Mutating a minibinder against a Dorea Stage 0 sporulation protein A homolog

The surface this binder covered in the models stretched across two regions of its target. One was a patch of helix and strand with exposed hydrophobic side chains, and the other was the edge of a strand flanked by lysines. The target was the Stage 0 sporulation protein A homolog from Dorea, possibly just one domain of it, and the binder was a 79-residue miniprotein. All the structures and binding effects here were computed, and none was measured.

The target sequence: MLHISICDDEIVAVEKMRKIVGKVLEQEQLLANVGTFENGEEFLNQYIIRDDELVILDLDMPIKSGIDVIQELEKIQRNEVVILVTAYDNLAIQSFSYGPFQIIRKERLEEDLPKAVSRFLKMRQRKQEVLEFQVKGEIIHTKVSDIVYFEKCQHHVYVHLRDQTVLCIRKNMQDFEKELAGKGFVRTHAAYIVALKYCKKFEKNDIILVGDVRIPVSRDRKQMTKEQFMIGRRR

The starting binder: VELTPKQAPRILAKLARKYKGKLSEDTIKAVKSVLGSAYDDYFDDDDDDDFFFFFFYDYYDFRINNIIFLLEILQRQLQ

A model of the two together, with the target as the first chain:
């Protein structure tokens, strides 16, 4: 069950954000428990029990400020996604080091919050997505988020996972390319498909992955690879 | 000036270093946080269209909007 909390000391702002979140959830056909809190202490008292996946937090609260709340969240070190809202540049500056998903200007709330929530939901869906691979007649379920790259050798495709497991599959690269379309992968070469989230940097003719694995980018795929990086960076 | 997502991380790093004496320590810390290791790497690169630079394990999940926001803050501070 998806849990989302909204914390802002102004009731009008809380209801505005609740409506925005509700609209995005309805568009995505998702059910969520959306909790609202008018102060930081009330939110923190429920934080452990709720186990929220997304927290939308006003930095501009008096008494127990948004900075105070985010500092308490940092001590607990859970994996929630945090969206921050503020009218003040100095509070935004203080908050970037906590690694928020996005900091949103209050004057752009109606434009930016729906997009941020939608991006969160798409990211969440990808993390939950599983592919099935046939390996030696068995079906193996693998999270899409665990796949680093695909490598073709003759009639087999090797699926390299983040835990260094390698699956060997008899399937062609074009079928994988179609199946992975829009899921944060790019085909850089006739023999390679890579996950953008594991790319460390893009050199002239190569992509360097985490762990310093070097993957070639063919000349005819270079422009498409650059374009896919732009799309992947906005997700 | 209108900035593309490709240009924003590079410009943020260059401005932060060029105007380091005019920016607060908190602002410099924020820039380093949103850019990570790429903060050091952008000064070694030419403006080659074939070179895309700036990846963390989870970069594409969230960072570009924060980079643009922080860049806008820097531009206001430098006026």
């Amino acid at each position: 069950m998806l849990h989302i909390s909204i914390c802002d000391d102004e009731i009008v702002a809380v209801e505005k954000m609740r409506k925005i979140v509700g609209k995005v959830l309805e568009q995505e056909q998702l059910l969520a428990n959306v909790g609202t809190f008018e102060n930081g202490e009330e939110f923190l008292n429920q934080y452990i029990i709720r186990d929220d996946e997304l927290v939308i937090l006003d930095l501009d609260m008096p008494i127990k400020s948004g900075i105070d709340v985010i500092q308490e969240l940092e001590k607990i070190q859970r994996n929630e996604v945090v969206i921050l809202v503020t009218a003040y540049d100095n509070l935004a500056i203080q908050s970037f080091s906590y690694g928020p998903f996005q900091i949103i200007r209050k004057e752009r709330l109606e434009e930016d919050l729906p997009k941020a929530v939608s991006r969160f939901l798409k990211m969440r869906q990808r993390k939950q997505e599983v592919l099935e691979f046939q390996v030696k007649g068995e079906i193996i379920h693998t999270k899409v988020s665990d796949i680093v790259y695909f490598e073709k050798c003759q009639h087999h495709v090797y699926v390299h996972l983040r835990d260094q497991t390698v699956l060997c599959i008899r399937k062609n690269m074009q079928d994988f390319e179609k199946e992975l379309a829009g899921k944060g992968f790019v085909r850089t070469h006739a023999a390679y498909i890579v996950a953008l989230k594991y790319c460390k940097k893009f050199e002239k003719n190569d992509i360097i992955l985490v762990g310093d694995v070097r993957i070639p980018v063919s000349r005819d795929r270079k422009q498409m690879t650059k374009e896919q990086f732009m799309i992947g960076r906005r997700r | 000036v209108e900035l593309t997502p490709k240009q924003a991380p590079r410009i943020l790093a260059k401005l932060a270093r060029k105007y380091k004496g005019k920016l607060s320590e908190d602002t410099i810390k924020a820039v380093k946080s949103v850019l990570g290791s790429a903060y050091d790497d952008y000064f070694d690169d030419d403006d080659d269209d074939d070179f895309f630079f700036f990846f963390f394990y989870d970069y594409y999940d969230f960072r570009i909007n924060n980079i643009i926001f922080l860049l806008e803050i820097l531009q206001r501070q430098l006026q």

At the outset, binder helices 2 and 4 gathered around target F96, while a short binder strand ran alongside target F202. In each round, a script mutated the best design so far, which we will call the parent sequence, and the variant was compared with it.

Round 1. The mutation was K6Y, in binder helix 1, where the lysine had rested against target M230. Under K6Y, predicted affinity for the target went up. The tyrosine kept the contact with M230, and binder Y57 picked up target L196. An aromatic ring probably offers methionine a broader, less mobile partner than a lysine chain does. K6Y became part of the parent sequence.

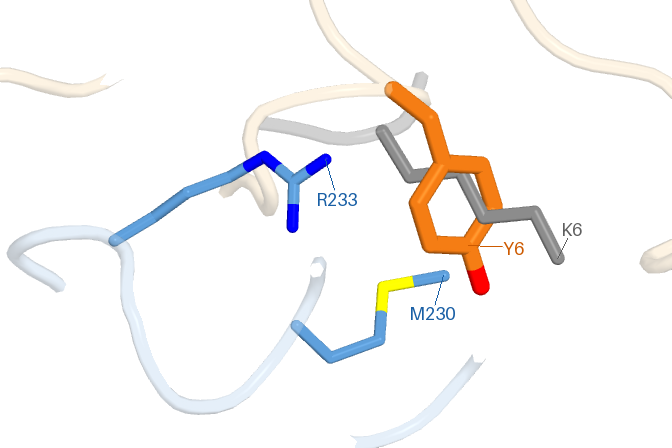
K6Y is shown near target M230 and R233, with the old side chain gray, the new one orange and the target's residues blue. Each close-up shows one of several predicted models, with close polar atoms joined by dashes; some don't hold up in repeat predictions, and the text doesn't count them.

Round 2. F53E and F62W came together. F53, on the binder's strand, had leaned on target K201, and F62, in the loop after it, on target F101. The double change seemed to hurt predicted binding. E53 found no lasting partner, despite the nearby lysine, and W62 only grazed target F101 and R119. The binder moved, and its D50 lost a backbone hydrogen bond to target K204 and a salt bridge to K222. A disturbed strand could explain this, but neither mutation could be blamed alone.

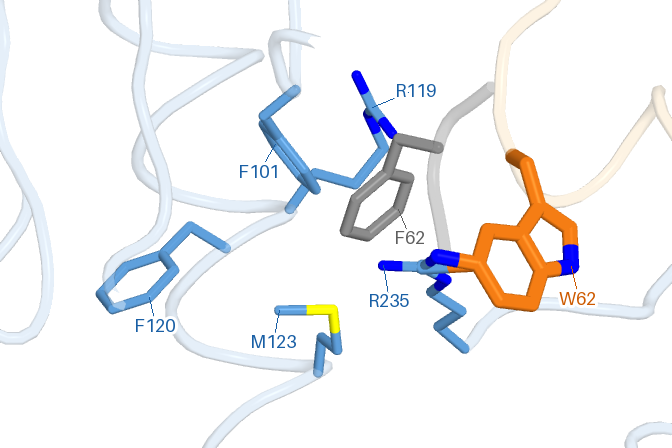
F62W is shown with target F101, R119 and M123.

Round 3. F62Y added a hydroxyl to the binder loop ring that lay against target F101. The variant's predicted affinity, set against the parent sequence, came out even. Y62 kept F101 and also reached target P100. Tyrosine apparently did the same job as phenylalanine, so the parent stood.

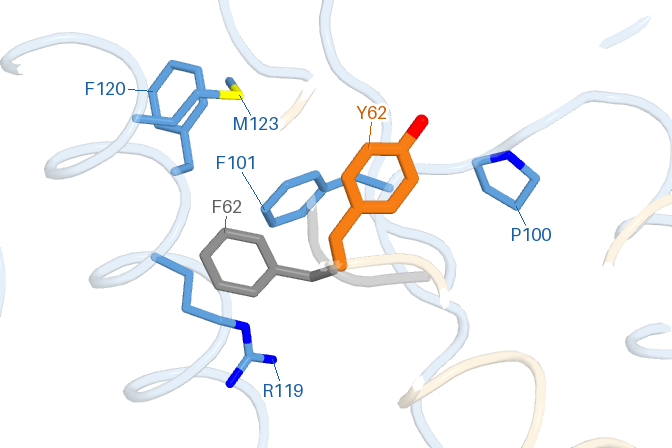
F62Y is shown with target P100, F101 and R119.

Round 4. F55E changed a loop residue just past the binder's strand, one that had no consistent contact with the target. According to the prediction, the variant bound worse than the parent sequence. E55 merely brushed target K200, while binder D50 lost its salt bridge to target K226, and binder F51 and F52 let go of target E203 and F229. The phenylalanine may have supported the strand's shape without binding anything itself.

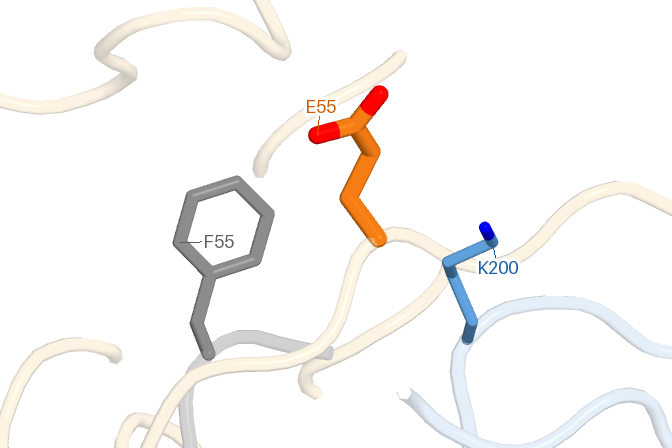
F55E is shown near target K200, with the old binder laid onto the new pose.

Round 5. F69Y and R76E both fell in binder helix 4. F69 had nestled among target A92, F96, I103 and R105, and R76 had paired with target D89 while sitting close to the like-charged R105. Under the pair, computed affinity held steady. Y69 kept the same neighbors and added a hydrogen bond to D89. E76 paired with R105 but now faced the like-charged D89. With opposite charges side by side on the target, the reversal probably traded one attraction and repulsion for another, though the separate effects were unknown. Neither mutation was kept.

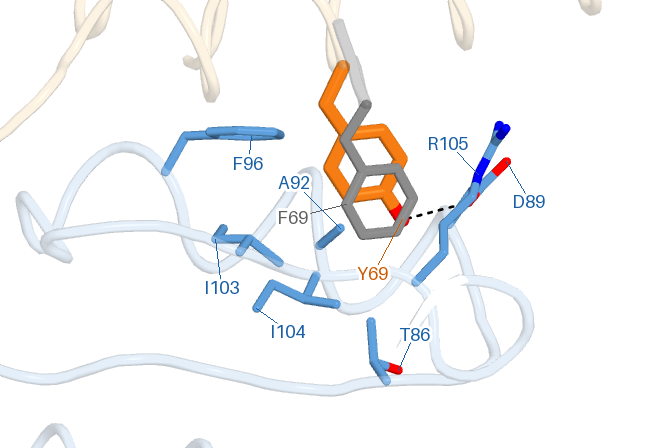
F69Y is shown among target D89, A92, F96, I103 and R105.

Round 6. N65D put a negative charge in binder helix 4, where the asparagine had touched target Q102. The change seemed to do nothing for predicted binding. D65 held on to Q102 and formed salt bridges with target R119 and R233, and binder D58 paired with target K197. Exposed charges give up water in order to pair, which may be why these additions brought no net gain.

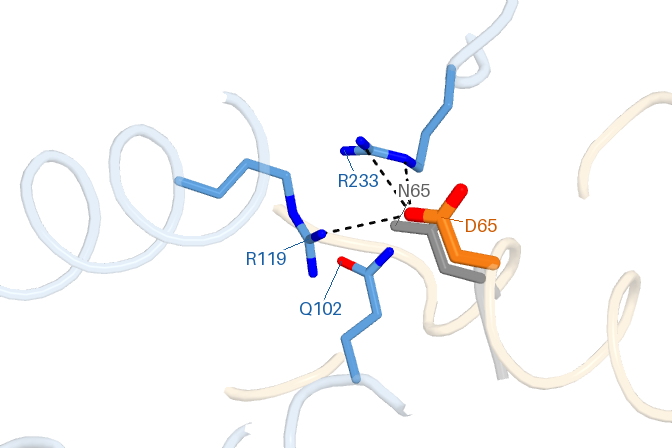
N65D is shown with target Q102, R119 and R233.

Round 7. Y57L replaced a binder loop tyrosine that had lain against target L196 and F229. Set against the parent sequence, the variant's modelled affinity came out behind. The leucine made only glancing contact with target K197, Y198 and R233, and binder D50 lost its salt bridges to target K222 and K226. Leucine is hydrophobic too, but perhaps it lacked the reach and flat face needed to keep this loop and the neighboring strand in place.

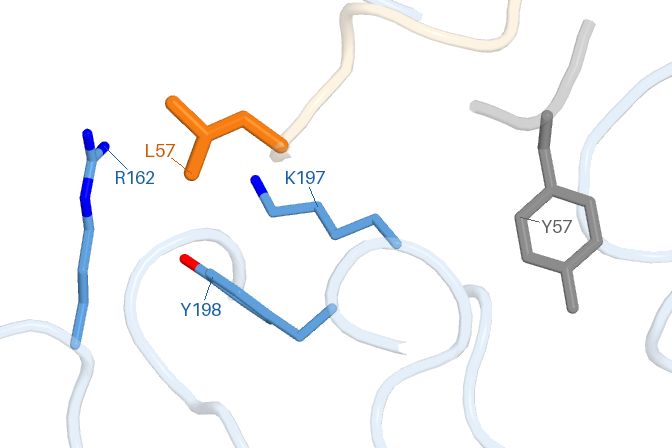
Y57L is shown near target R162, K197 and Y198, with the old binder laid onto the new pose.

Round 8. N66L altered a residue of binder helix 4 that had touched target F96 and Q102 and hydrogen-bonded to the backbone of P100 and I103. According to the prediction, the variant bound no differently from the parent sequence. Leucine could not make those hydrogen bonds, but it settled against F96, Q102 and I103. Hydrophobic contact plausibly made up for the polar bonds it gave away.

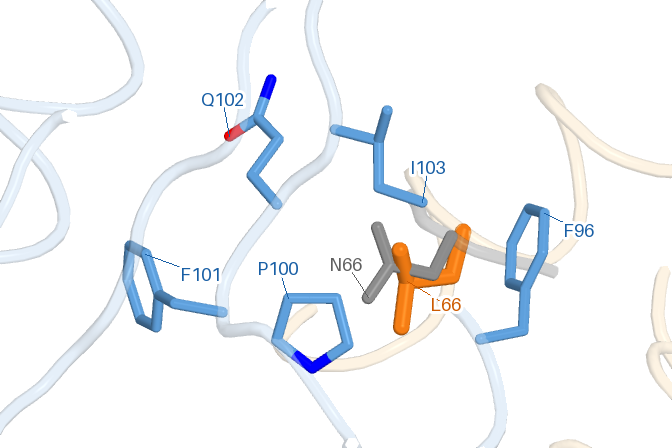
N66L is shown with target F96, P100, Q102 and I103.

Round 9. F54V shrank a binder strand residue that had contacted target C199, K200, K201, F202 and F229, with a backbone hydrogen bond to K200. Under F54V, expected affinity stayed level. Valine lost K201 and F202 but retained the rest, including the backbone bond. Valine is well suited to strands, and preserving the pairing may have mattered more than the size of the side chain.

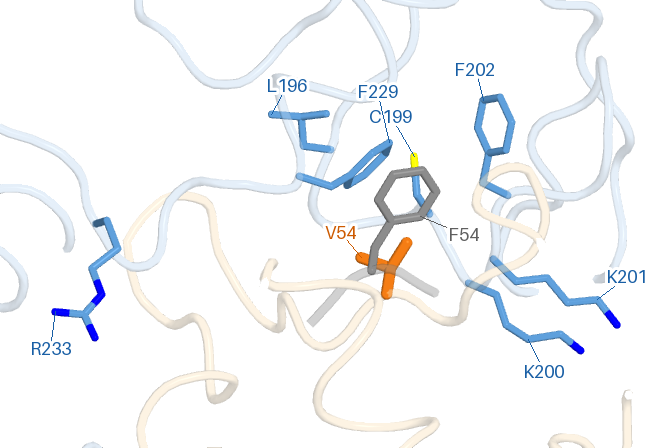
F54V is shown with target C199, K200, F202 and F229.

Round 10. L70A trimmed a side chain in binder helix 4 that had sat against target F96. In the model, the change seemed to leave binding as it was. Alanine still reached F96. Since other binder residues also surrounded that ring, the leucine's extra bulk was probably dispensable. The parent sequence still carried only K6Y.

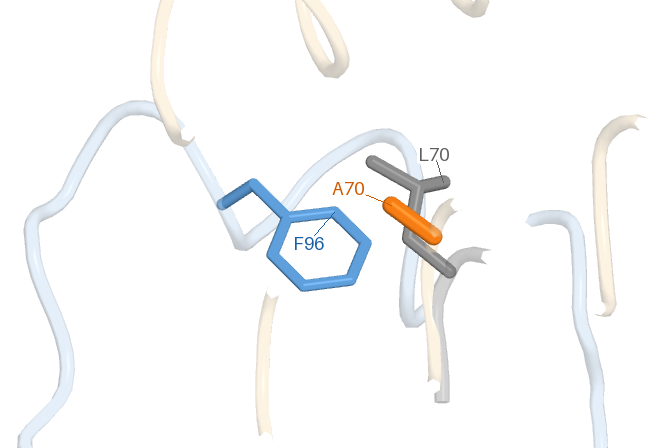
L70A is shown beside target F96.

Round 11. D58Q removed the charge from a binder loop residue that had no stable target partner in the parent sequence. The variant's predicted affinity fell behind the parent's. Q58 only skimmed target L196 and K197. The binder repositioned, and the backbone hydrogen bonds from its D50 to target K204 and from its F52 to target F202 disappeared. The short aspartate may have helped shape the loop that follows the strand.

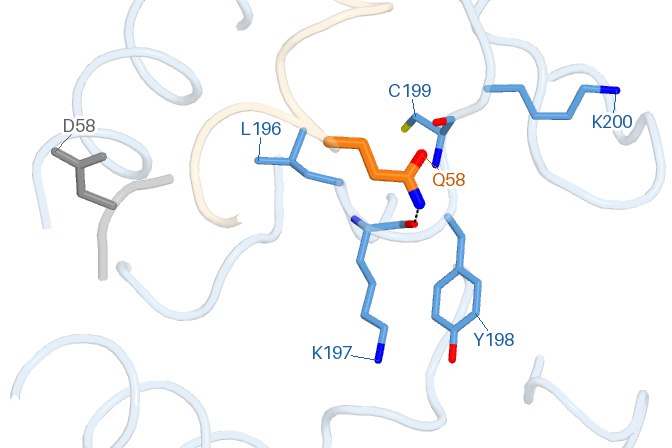
D58Q is shown near target L196, K197 and K200, with the old binder laid onto the new pose.

Round 12. D58E lengthened the same unpartnered binder aspartate while keeping its charge. The prediction had this variant binding worse than the parent sequence. E58 did form a salt bridge with target K197, but binder D50 again lost its backbone bond to K204, and binder F52 and F54 lost target F229 and C199. Both longer replacements, charged or neutral, had loosened the strand, suggesting that aspartate's length mattered here.

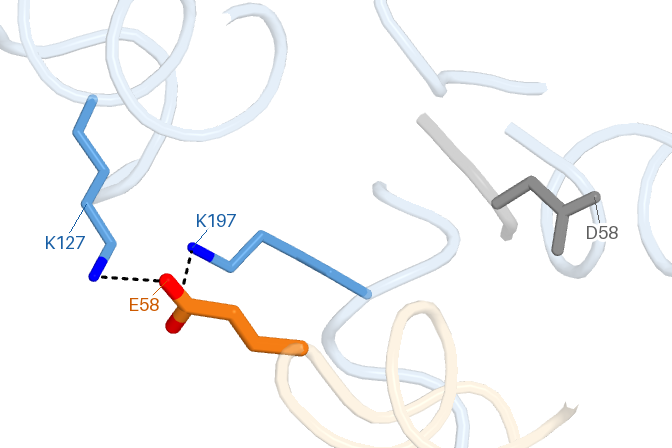
D58E is shown with target K127 and K197.

Round 13. F53H changed the binder strand residue that leaned on target K201. Under F53H, predicted affinity did not move. Histidine kept that contact, which glutamate had failed to do in round 2. A flat ring, even a smaller and more polar one, seemed sufficient to lie along the lysine's hydrocarbon chain.

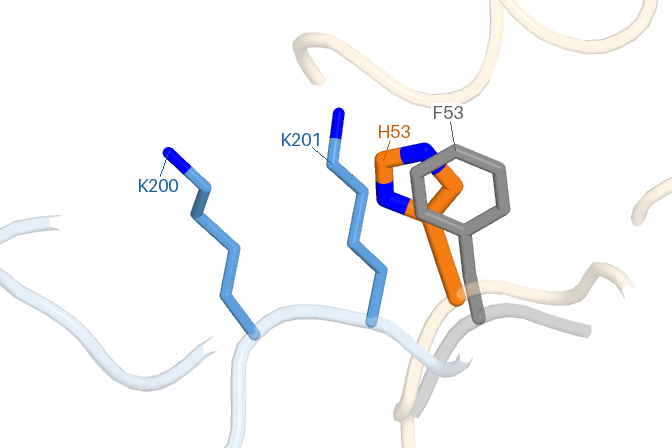
F53H is shown with target K200 and K201.

Round 14. T27A and N65Y came together. T27, in binder helix 2, had only just reached target I93, and N65, in helix 4, had touched target Q102. The double change seemed to help predicted binding. A27 remained marginal, while Y65 lay against both Q102 and R119. Binder F56 gained target L196 and F229, binder Y57 left L196, and binder D58 paired with target K197. A ring may suit the flat end of arginine better than the aspartate of round 6 did, but alanine also favors helices, and the credit could not be divided. Both mutations joined K6Y in the parent sequence.

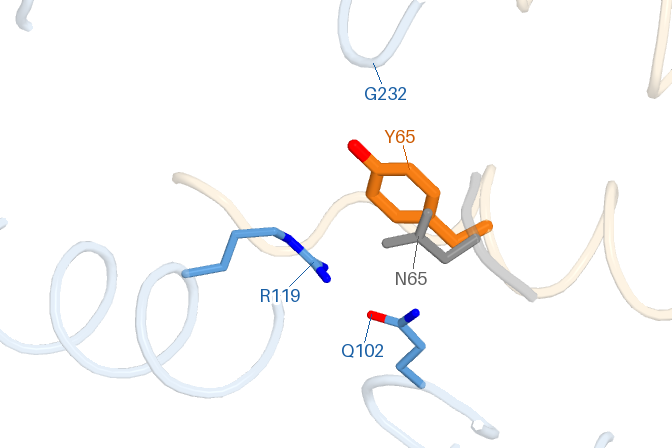
N65Y is shown with target Q102, R119 and G232.

Round 15. E2K reversed a charge in the binder's N-terminal loop, where the glutamate had formed a salt bridge with target R233. Set against the new parent sequence, the variant's computed affinity came out even. K2 made no lasting contact with the target. A salt bridge from an exposed, presumably mobile chain end was probably worth little.

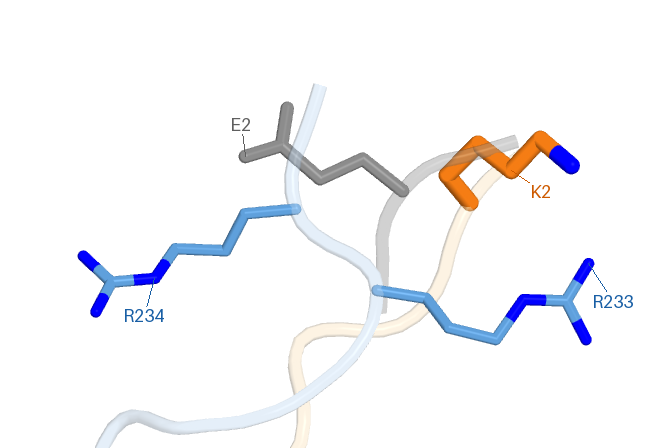
E2K is shown near target R233 and R234.

Round 16. D48P was combined with F62Y, in the loops on either side of the binder's strand. D48 had no regular target contact, while F62 now touched target I231 and hydrogen-bonded through its backbone to R119. According to the prediction, the variant bound worse than the parent sequence. P48 scarcely reached target K226, and Y62 lay against target F101 instead of its former partners. The binder shifted, its D49 lost a hydrogen bond to K226, and its D50 lost K204 and K222. Proline's rigid backbone was a plausible cause, since F62Y had been neutral in round 3, but that was in a different parent, so the question stayed open.

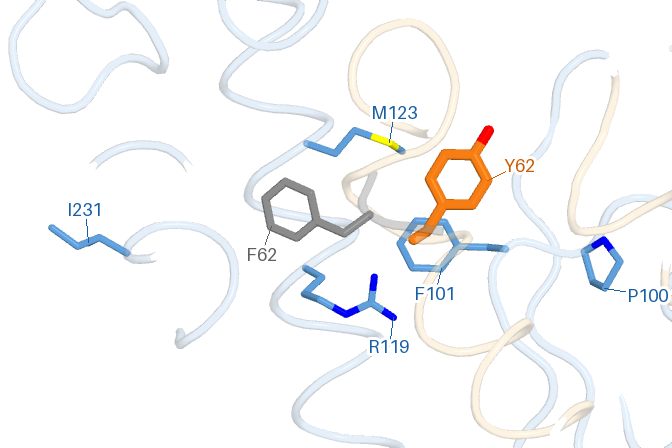
F62Y is shown with target F101, R119 and I231.

The best design overall was the one from round 14, carrying K6Y, T27A and N65Y. It was predicted to bind better than the starting design, with a confidently modelled interface.

Its sequence: VELTPYQAPRILAKLARKYKGKLSEDAIKAVKSVLGSAYDDYFDDDDDDDFFFFFFYDYYDFRIYNIIFLLEILQRQLQ

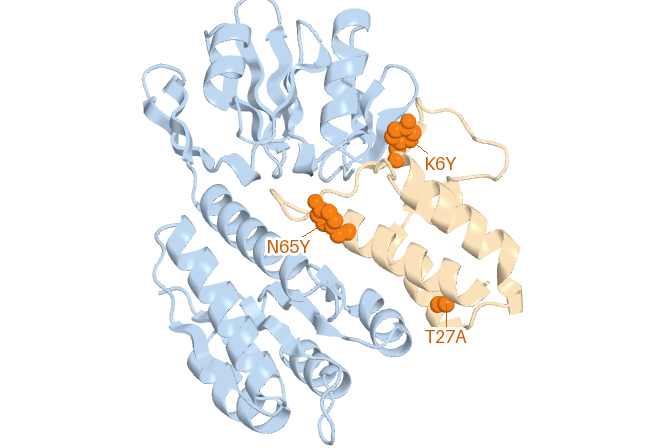
The whole final complex is shown with the target pale blue, the binder pale orange and the side chains that differ from the start as orange spheres.

So what did this target want? The predictions favored hydrophobic cover for target F96, supplied by binder A30, V34, F69 and L70, with alanine sufficient at 70 and either asparagine or leucine acceptable at 66. They favored tyrosine at binder position 6, against target M230, and tyrosine at 65, against target Q102 and R119, at least alongside A27.

They also favored keeping the binder's strand paired with target K200 to K204, with D50 facing target K222 and K226. Along that strand, phenylalanine or histidine served at 53, and phenylalanine or valine at 54. In the following loop, the models preferred F55, Y57 and D58 to every replacement tried, with phenylalanine or, in the earlier parent, tyrosine at 62. The things to avoid were changes that loosened this strand, even at residues that scarcely touched the target, and reliance on extra salt bridges, which did not by themselves raise predicted affinity.